The target was a bacterial chemotaxis phosphatase CheX-like domain-containing protein.

Target sequence: MAAENTASGKAMEYALISVLKDMAGTEAAPAGSTSVPSFETSLIHAHITFDGECSGELGMFMDPALAAQIASRILGADPNEPLLQEMILDAGKELLNVICGQFLTMRFGPEPIFSLGVPRVFPLSAQACNALISSSPISLFKIGAHFLPAYVRVRQKTP

Starting sequence of the 65-residue minibinder: MLKELSRGKTLSLEEFIEAVREVAGDDPEVIDYVEKQWKRFGENPESQLALFAMVRLFIKYKERR

The predicted pose of the binder on its target:
């Protein structure tokens, strides 16, 4: 229980930091003991499920400006040119898919086979975000002035 | 080529571009994007799968501009 949450939290930390650096040239750092802020505006919620040796889910929350910045970096787009919202969300889906794949490899090794669900990336109200955050095992990251709460849940299969 | 990436085989730049051509043809903007990103991380097998995902995203971006 505690050992699984610690191992999964560390694997997610490595996966998120490395994928943001590789795909988006973006440095993320663990926020350490910083309390998760209460958000007052909607965020982009990115969520994916996985199923195989075990099942679970991985999610994260991004300020809309941060999500747009990351999308622009992935695409090599002019940072002064606004992206269509659907491109920002699509970039979030690809980012999440890669983070989840890397998380599974880090946590369980390369041999177990997992099926990934379709990533879901869309705006979510501040109220809904704060409710999910308060009920989730949050790892908090900092990217410049932005906070990025993320979580992973691994559920053991039972008879 | 894509099957070889899935098996964790590392591709050369030329092999990776050939895999991209299977989905995008000889589009010079897509090839230029690949070459620019390759300088950052193209030789790591895990990075090559991520790069291919980025290429698919870039193609969608080109179509929507």
């Amino acid at each position: 229980m505690a050992a699984e949450n610690t191992a999964s939290g560390k694997a997610m930390e490595y996966a998120l930091i490395s994928v943001l650096k590789d795909m988006a040239g973006t440095e993320a750092a663990p926020a350490g003991s910083t309390s998760v802020p209460s958000f007052e505006t909607s965020l982009i919620h990115a969520h994916i499920t996985f199923d195989g040796e075990c099942s679970g889910e991985l999610g994260m929350f991004m300020d809309p400006a941060l999500a747009a910045q990351i999308a622009s970096r992935i695409l090599g787009a002019d940072p002064n040119e606004p992206l269509l919202q659907e491109m920002i969300l699509d970039a979030g889906k690809e980012l999440l898919n890669v983070i989840c794949g890397q998380f599974l490899t880090m946590r369980f090794g390369p041999e177990p086979i997992f099926s990934l669900g379709v990533p879901r990336v869309f705006p979510l109200s501040a109220q809904a975000c704060n409710a999910l955050i308060s009920s989730s095992p949050i790892s908090l990251f900092k990217i410049g002035a932005h906070f990025l709460p993320a979580y992973v849940r691994v559920r053991q299969k039972t008879p | 080529m894509l099957k070889e990436l899935s098996r964790g085989k590392t591709l050369s730049l030329e092999e990776f571009i050939e895999a991209v051509r299977e989905v995008a043809g000889d589009d010079p903007e897509v090839i230029d994007y690949v070459e620019k990103q390759w300088k950052r991380f193209g030789e790591n097998p895990e990075s090559q799968l991520a790069l291919f995902a980025m290429v698919r995203l870039f193609i969608k971006y080109k179509e929507r501009r």

All structures and binding outcomes described here were computed, and none was measured.

## Trial 1: Tyr33Phe and Ala50Ile

Following Tyr33Phe in helix 3 and Ala50Ile in helix 4, the binder was predicted to bind the target more strongly. Tyr33 had hydrogen-bonded to the backbone of target Ile74 and rested against Leu75, whereas phenylalanine, lacking the hydroxyl, only grazed them. Ala50 had scarcely reached target Met23 and Val98, but isoleucine settled against both. Binder Arg56 also gained contact with target Glu94, and binder Leu57 with target Ile74. Fuller hydrophobic packing is a plausible explanation, although neither substitution could be credited separately. Both were carried forward.

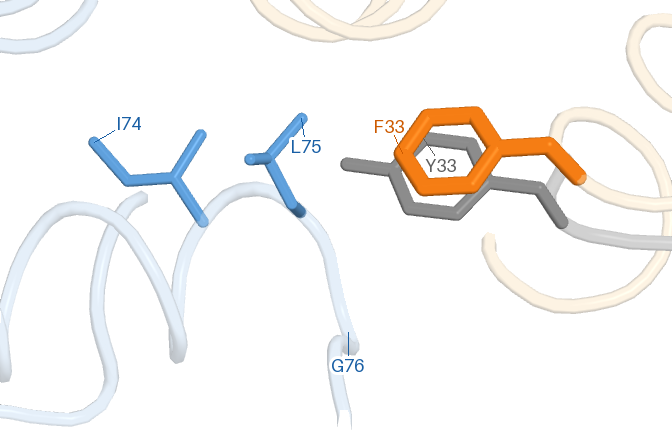
Tyr33Phe beside target Ile74, Leu75 and Gly76, with the old side chain in gray, the new one in orange and target residues in blue. Each close-up shows one of several predicted models, with close polar atoms joined by dashes; the description keeps to bonds found in a majority of the models.

## Trial 2: Met54Lys

Predicted affinity for the target improved after Met54Lys in helix 4. Methionine had lain against target Met23 and Ile74. Lysine preserved both contacts and added hydrogen bonds to the backbone of each residue. Its long aliphatic stem can stand in for methionine while its amino group donates to carbonyl oxygens, a combination that probably suited this site. The substitution was retained.

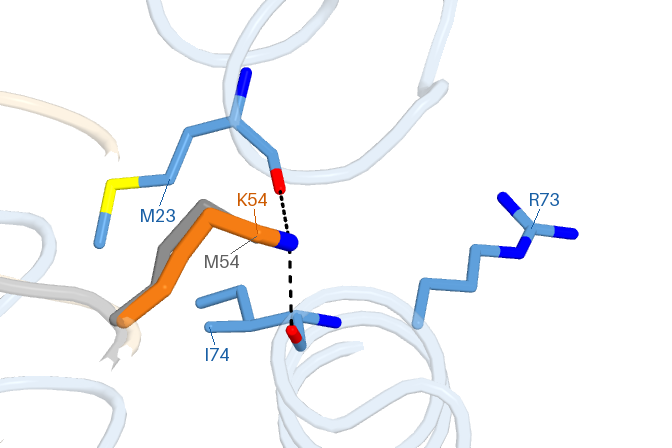
Met54Lys with target Met23, Arg73 and Ile74.

## Trial 3: Leu57Phe and Phe58Tyr

When introduced together into helix 4, Leu57Phe and Phe58Tyr severely impaired predicted binding. Leu57 had nestled among target Ile74, Leu75, Met87, Asp90, Ala91 and Glu94. Phenylalanine reached Ala71 but lost Glu94, which formed a salt bridge with binder Lys60. Tyr58 touched target Leu75, as Phe58 had. The rigid ring at position 57 may have fitted poorly in a space suited to leucine, but this trial alone could not separate the substitutions. Neither was kept.

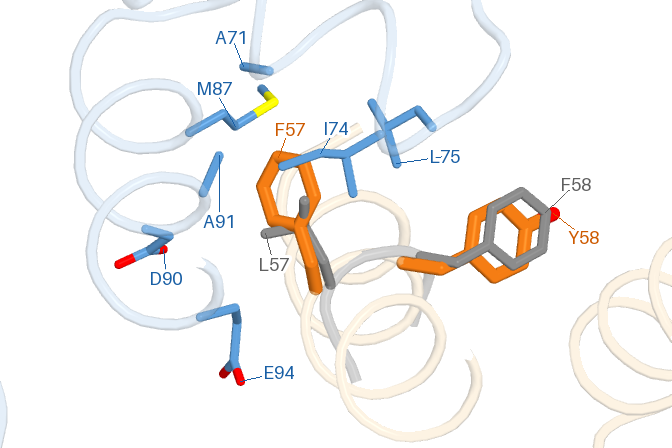
Leu57Phe and Phe58Tyr with target Ala71, Ile74, Leu75, Met87, Asp90, Ala91 and Glu94.

## Trial 4: Arg56Leu

Judged against the best design so far, Arg56Leu in helix 4 conferred diminished binding in the prediction. Arginine had both leaned against target Glu94 and formed a salt bridge with it. Leucine maintained the contact but offered the carboxylate no complementary charge, which probably accounted for the decline. Arg56 was retained.

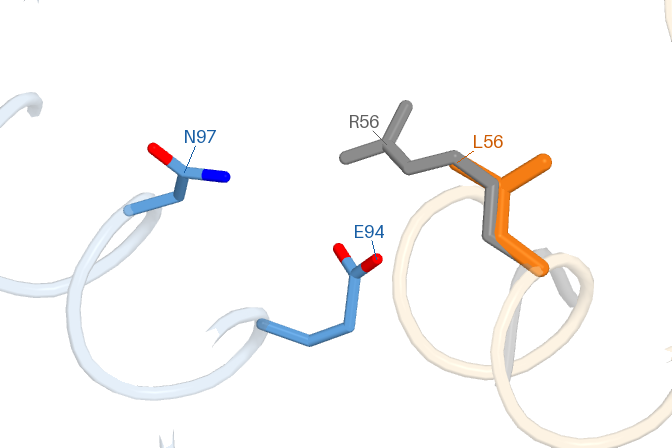
Arg56Leu with target Glu94 and Asn97.

## Trial 5: Ile50Phe

With Ile50Phe in helix 4, the binder was expected to bind far more weakly. Isoleucine had been seated against target Met23, while phenylalanine spread across Val19, Asp22, Met23, Val98 and Gln102. The wider contact did not itself explain the loss, though the ring may have been too bulky for the site or unfavorably close to its polar residues. The substitution was discarded.

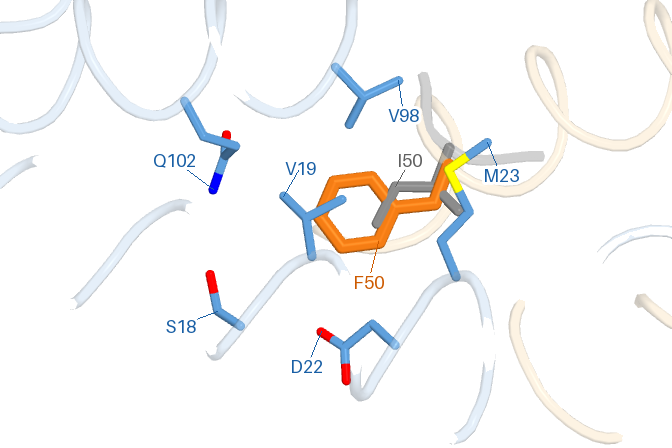
Ile50Phe with target Val19, Asp22, Met23, Val98 and Gln102.

## Trial 6: Arg40Lys

Computed affinity was essentially unchanged after Arg40Lys in helix 3. Arginine had donated a hydrogen bond to the backbone of target Asp22, a residue that the shorter lysine only brushed. This suggested that the bond contributed little, at least while a positive charge remained. The design kept Arg40.

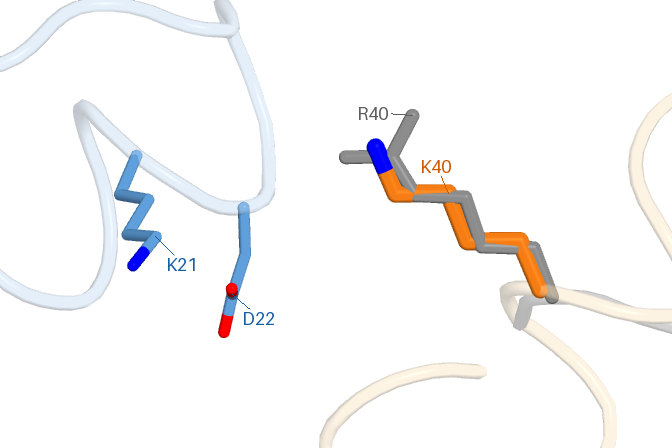
Arg40Lys with target Lys21 and Asp22.

## Trial 7: Glu46Tyr

Introduced into helix 4, Glu46Tyr had no appreciable effect on predicted binding. Glutamate had made only marginal contact with target Gln102. Tyrosine lay against Val19, Asp22 and Gln102 and hydrogen-bonded to Asp22, which binder Ile50 now also touched. However, binder Phe41 lost contact with target Asp22, and binder Lys54 no longer rested against target Ile74. The gains and losses may have offset one another, and the substitution was not adopted.

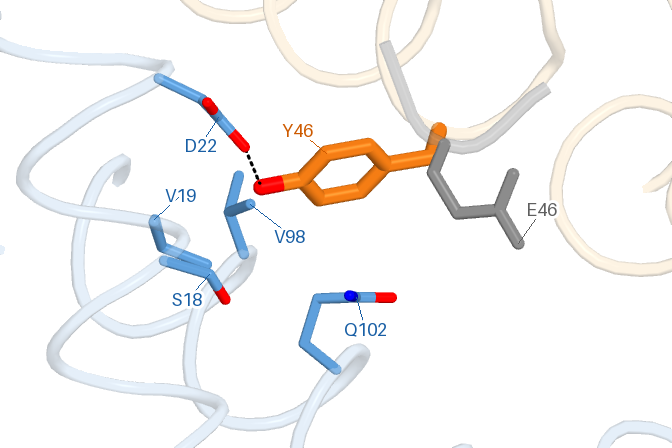
Glu46Tyr with target Val19, Asp22 and Gln102.

## Trial 8: Phe33Ser

Relative to the best design so far, Phe33Ser in helix 3 conferred little change in modelled binding. Phenylalanine had only skimmed target Ile74 and Leu75, and the small, polar serine made no lasting contact. Binder Glu46 gained contact with target Gln102, while binder Phe41 parted from target Asp22. Binder Lys54 lost its hydrogen bond to target Met23 and its packing against Ile74. The ring at position 33 thus appeared dispensable, but without an improvement Phe33 stayed.

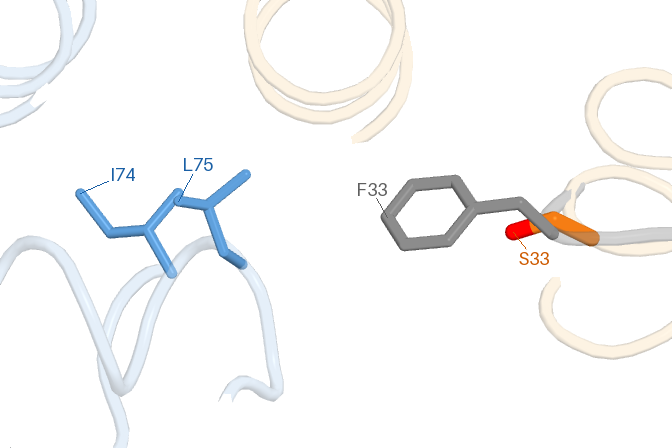
Phe33Ser with target Ile74 and Leu75.

## Trial 9: Phe33Ile

Following Phe33Ile, the binder was predicted to bind about as strongly as before. Isoleucine, like serine, did not sustain the faint contact of phenylalanine with target Ile74 and Leu75. Packing again lapsed between binder Phe41 and target Asp22, and between binder Lys54 and target Ile74. Since aromatic, aliphatic and small polar residues fared alike, position 33 seemed peripheral to the interface. Phe33 remained in place.

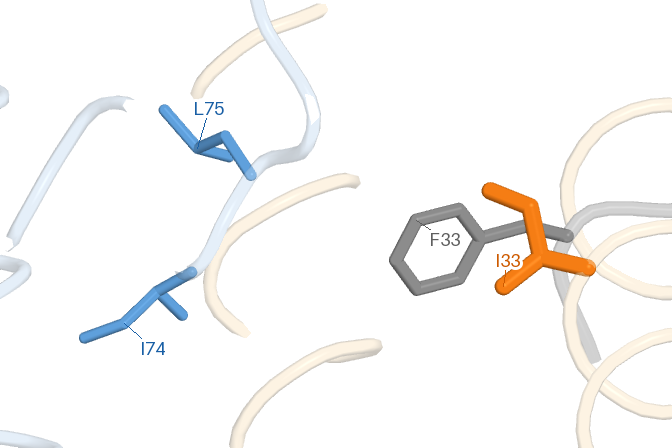
Phe33Ile with target Ile74 and Leu75.

## Trial 10: Arg56Tyr

Predicted affinity was greatly reduced after Arg56Tyr. Tyrosine still touched target Glu94 but could not reproduce the salt bridge of arginine. Binder Lys54 and Phe58 also lost their packing against target Ile74 and Leu75, respectively. Together with the leucine result, this pointed to a preference for positive charge at position 56, and the larger penalty may have reflected the ring disturbing nearby packing. The substitution was set aside.

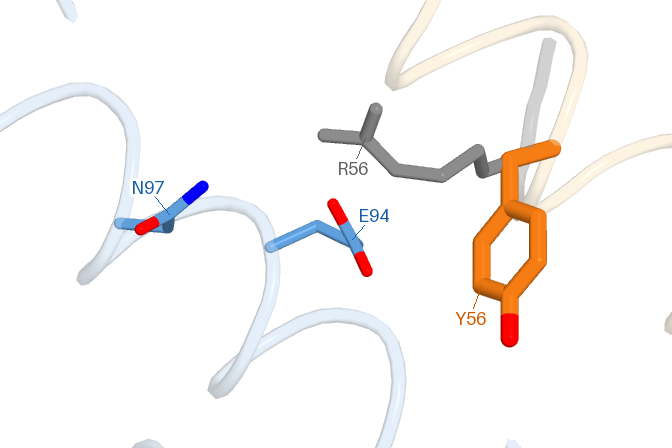
Arg56Tyr with target Glu94 and Asn97.

## Trial 11: Lys60Asn and Arg64Lys

When placed together in helix 4, Lys60Asn and Arg64Lys markedly impaired computed binding. Lys60 had contacted target Met87 and Asp90, whereas the shorter, neutral asparagine reached only Met87. Arg64 had lain along target Leu84, Glu86 and Met87, with salt bridges to Glu86 and Asp90, but lysine kept only the contact and bridge with Glu86. Binder Phe58 also lost target Leu75. Both substitutions therefore withdrew a basic partner from Asp90, a possible cause of the decline, and neither was carried forward.

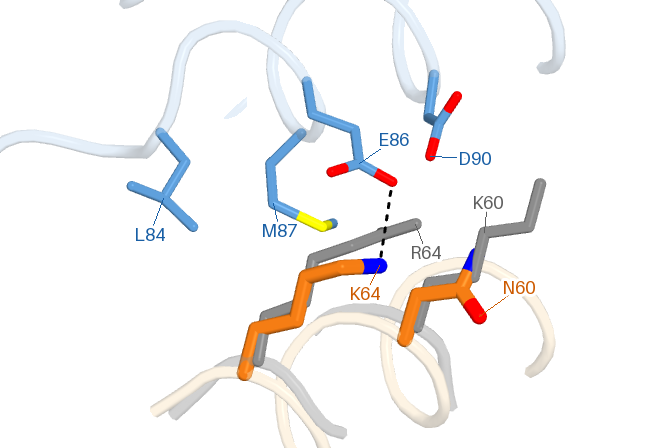
Lys60Asn and Arg64Lys with target Leu84, Glu86, Met87 and Asp90.

## Trial 12: Gly42Glu

Compared with the best design so far, Gly42Glu conferred improved predicted binding. Position 42 lay in the binder loop between helices 3 and 4, where neither residue made persistent contact with the target. The only new interaction was between binder Phe33 and target Leu75, so the contacts offered little explanation. Replacing a flexible glycine may have steadied the loop and its flanking helices. Glu42 was carried forward.

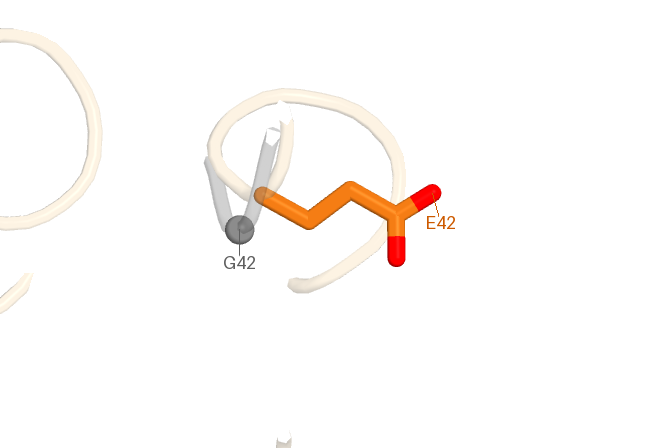
Gly42Glu, with no target residue near enough to be drawn.

## Trial 13: Arg64Lys

With Arg64Lys alone, the binder was expected to bind about as strongly as the best design so far. Lysine gave up the contact of arginine with target Met87, but this time preserved the salt bridges to both Glu86 and Asp90. Either basic residue could apparently serve here. The loss in trial 11 therefore probably arose from Lys60Asn or from the combination, although that design had also lacked Glu42. Arg64 was kept.

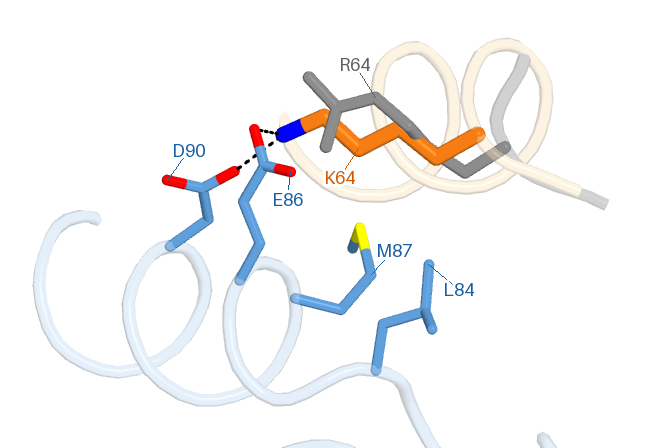
Arg64Lys with target Leu84, Glu86, Met87 and Asp90.

## Trial 14: Lys54Tyr

Modelled affinity fell sharply after Lys54Tyr. Lysine had engaged target Met23 and Ile74 through packing and backbone hydrogen bonds, whereas tyrosine held only Ile74, and the binder shifted on the target. Binder Lys3 and Arg7 now met target Ile113, and binder Glu46 hydrogen-bonded to target Ser18. Meanwhile, binder Phe33, Phe41 and Ile50 lost target Leu75, Asp22 and Val98, respectively. A site that accepted slender methionine and lysine side chains probably could not accommodate a rigid ring. Lys54 was retained.

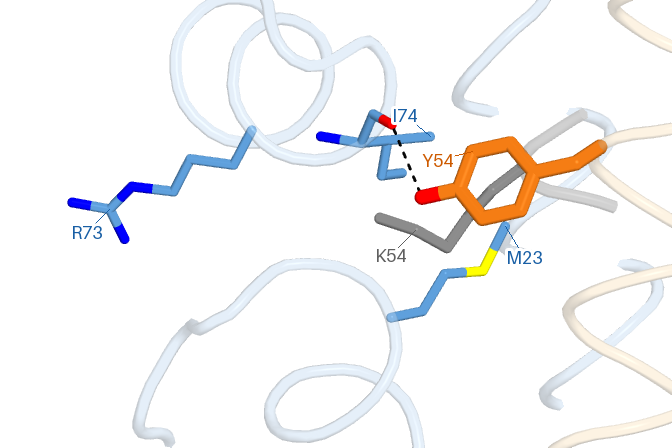
Lys54Tyr with target Met23, Arg73 and Ile74.

## Trial 15: Phe41Leu

Introduced into helix 3, Phe41Leu substantially impaired predicted binding. Phenylalanine had rested against target Asp22, but leucine formed no stable contact. Binder Phe33 lost target Leu75, and binder Lys54 lost its backbone hydrogen bonds to both target Met23 and Ile74. Because the Asp22 contact had disappeared without penalty in earlier trials, the ring may have mattered mainly by supporting the binder geometry that positioned Lys54. The substitution was not kept.

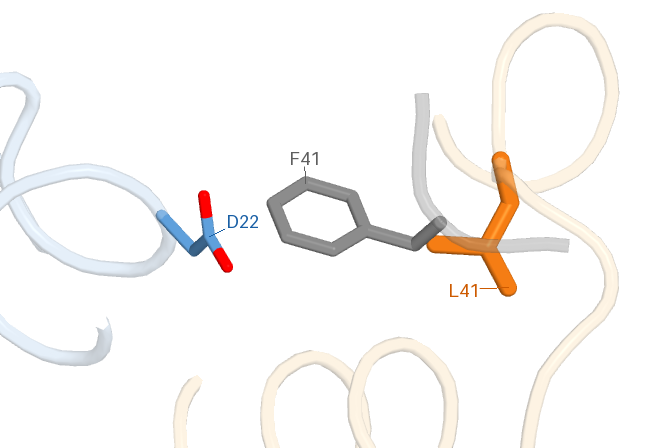
Phe41Leu with target Asp22.

## Trial 16: Leu57Asn

Judged against the best design so far, Leu57Asn conferred greatly diminished binding in the prediction. Leucine had occupied the site formed by target Ile74, Leu75, Met87, Asp90, Ala91 and Glu94. With asparagine, the binder could not be placed reliably, so no new contacts could be assigned. An amide of similar size was probably too polar for this largely hydrophobic surface. Leu57 stayed.

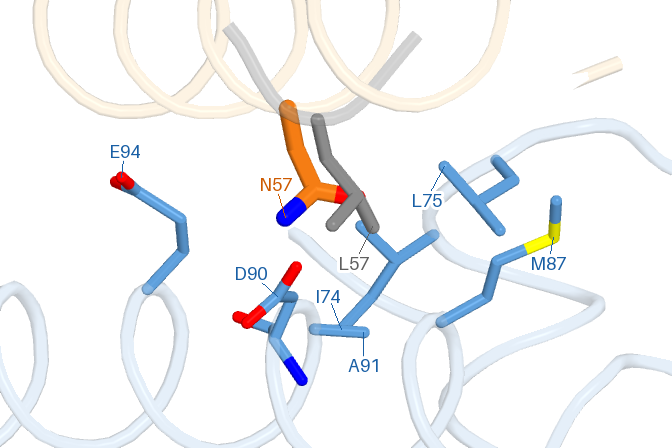
Leu57Asn with target Ile74, Leu75, Met87, Asp90, Ala91 and Glu94.

## Trial 17: Phe58Tyr

Following Phe58Tyr alone, the binder was predicted to bind about as strongly as before. Both rings lay against target Leu75, and the only loss was the contact between binder Tyr61 and target Ala77. This tolerance of the hydroxyl implicated Leu57Phe as the likely cause of the decline in trial 3, although that design had lacked Glu42. Phe58 was retained.

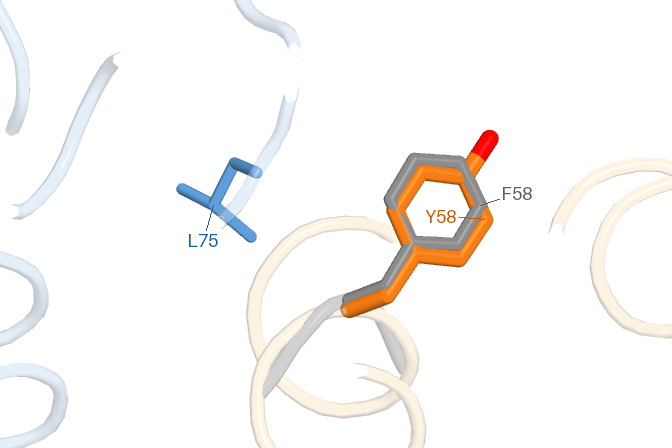
Phe58Tyr with target Leu75.

## Trial 18: Leu57Arg

Computed affinity was far lower after Leu57Arg. The contacts of leucine with target Ile74, Leu75, Met87, Asp90, Ala91 and Glu94 gave way to a complex too uncertain to interpret. Although Asp90 and Glu94 might seem to invite a positive charge, the phenylalanine, asparagine and arginine results together suggested that the site required a nonpolar side chain of leucine's size and shape. The substitution was discarded.

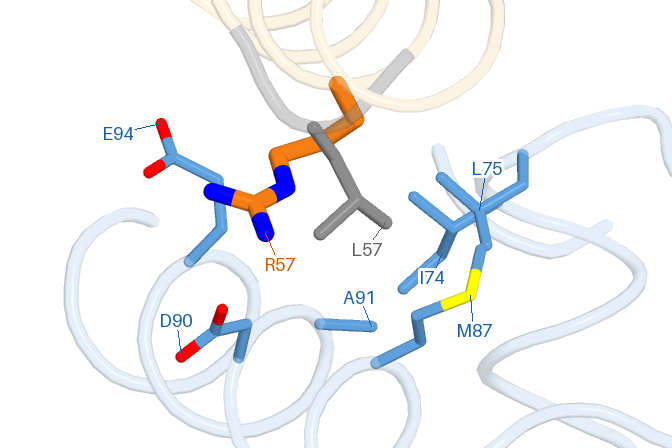
Leu57Arg with target Ile74, Leu75, Met87, Asp90, Ala91 and Glu94.

## The final design

The best design overall came from trial 12 and carried Tyr33Phe, Gly42Glu, Ala50Ile and Met54Lys. It was predicted to bind far more strongly than the starting design, and its interface was modelled with confidence.

Final sequence: MLKELSRGKTLSLEEFIEAVREVAGDDPEVIDFVEKQWKRFEENPESQLILFAKVRLFIKYKERR

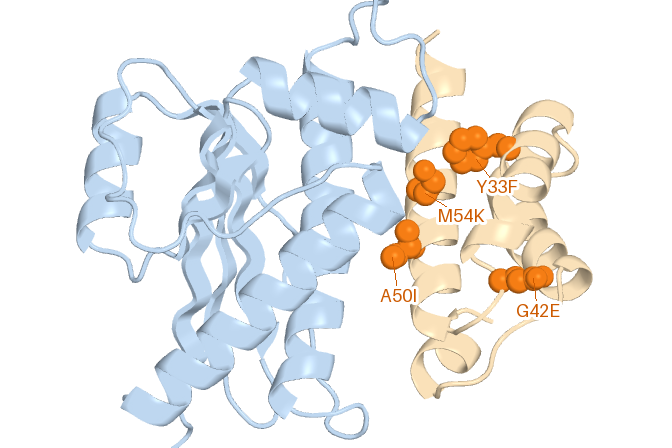
The whole final complex, with the target in pale blue, the binder in pale orange and the side chains that differ from the start as orange spheres.

## What the target wants from a binder

The predictions favored an interface carried by binder helix 4, with Leu57 at its center among target Ile74, Leu75, Met87 and Ala91. Isoleucine at position 50 suited target Met23 and Val98, and lysine at position 54 combined a slender stem with hydrogen bonds to the Met23 and Ile74 backbones. Either phenylalanine or tyrosine at position 58 covered target Leu75. Binder Tyr61, which was never varied, lay against target Leu75, Ala77, Leu83 and Met87.

Beside this hydrophobic patch, the predictions favored basic binder residues facing the target's acids: Arg56 for Glu94, arginine or lysine at position 64 for Glu86 and Asp90, and probably Lys60 near Met87 and Asp90. Binder Phe41 and Glu42 were also preferred, perhaps for structural reasons, whereas positions 33, 40 and 46 tolerated the alternatives tried in the best design so far.

The predictions argued against aromatic rings at positions 50, 54, 56 and 57, polar or charged residues at 57, loss of the charge at 56, and replacement of Phe41 with leucine. Close fit and complementary charge appeared to matter more than the breadth of contact.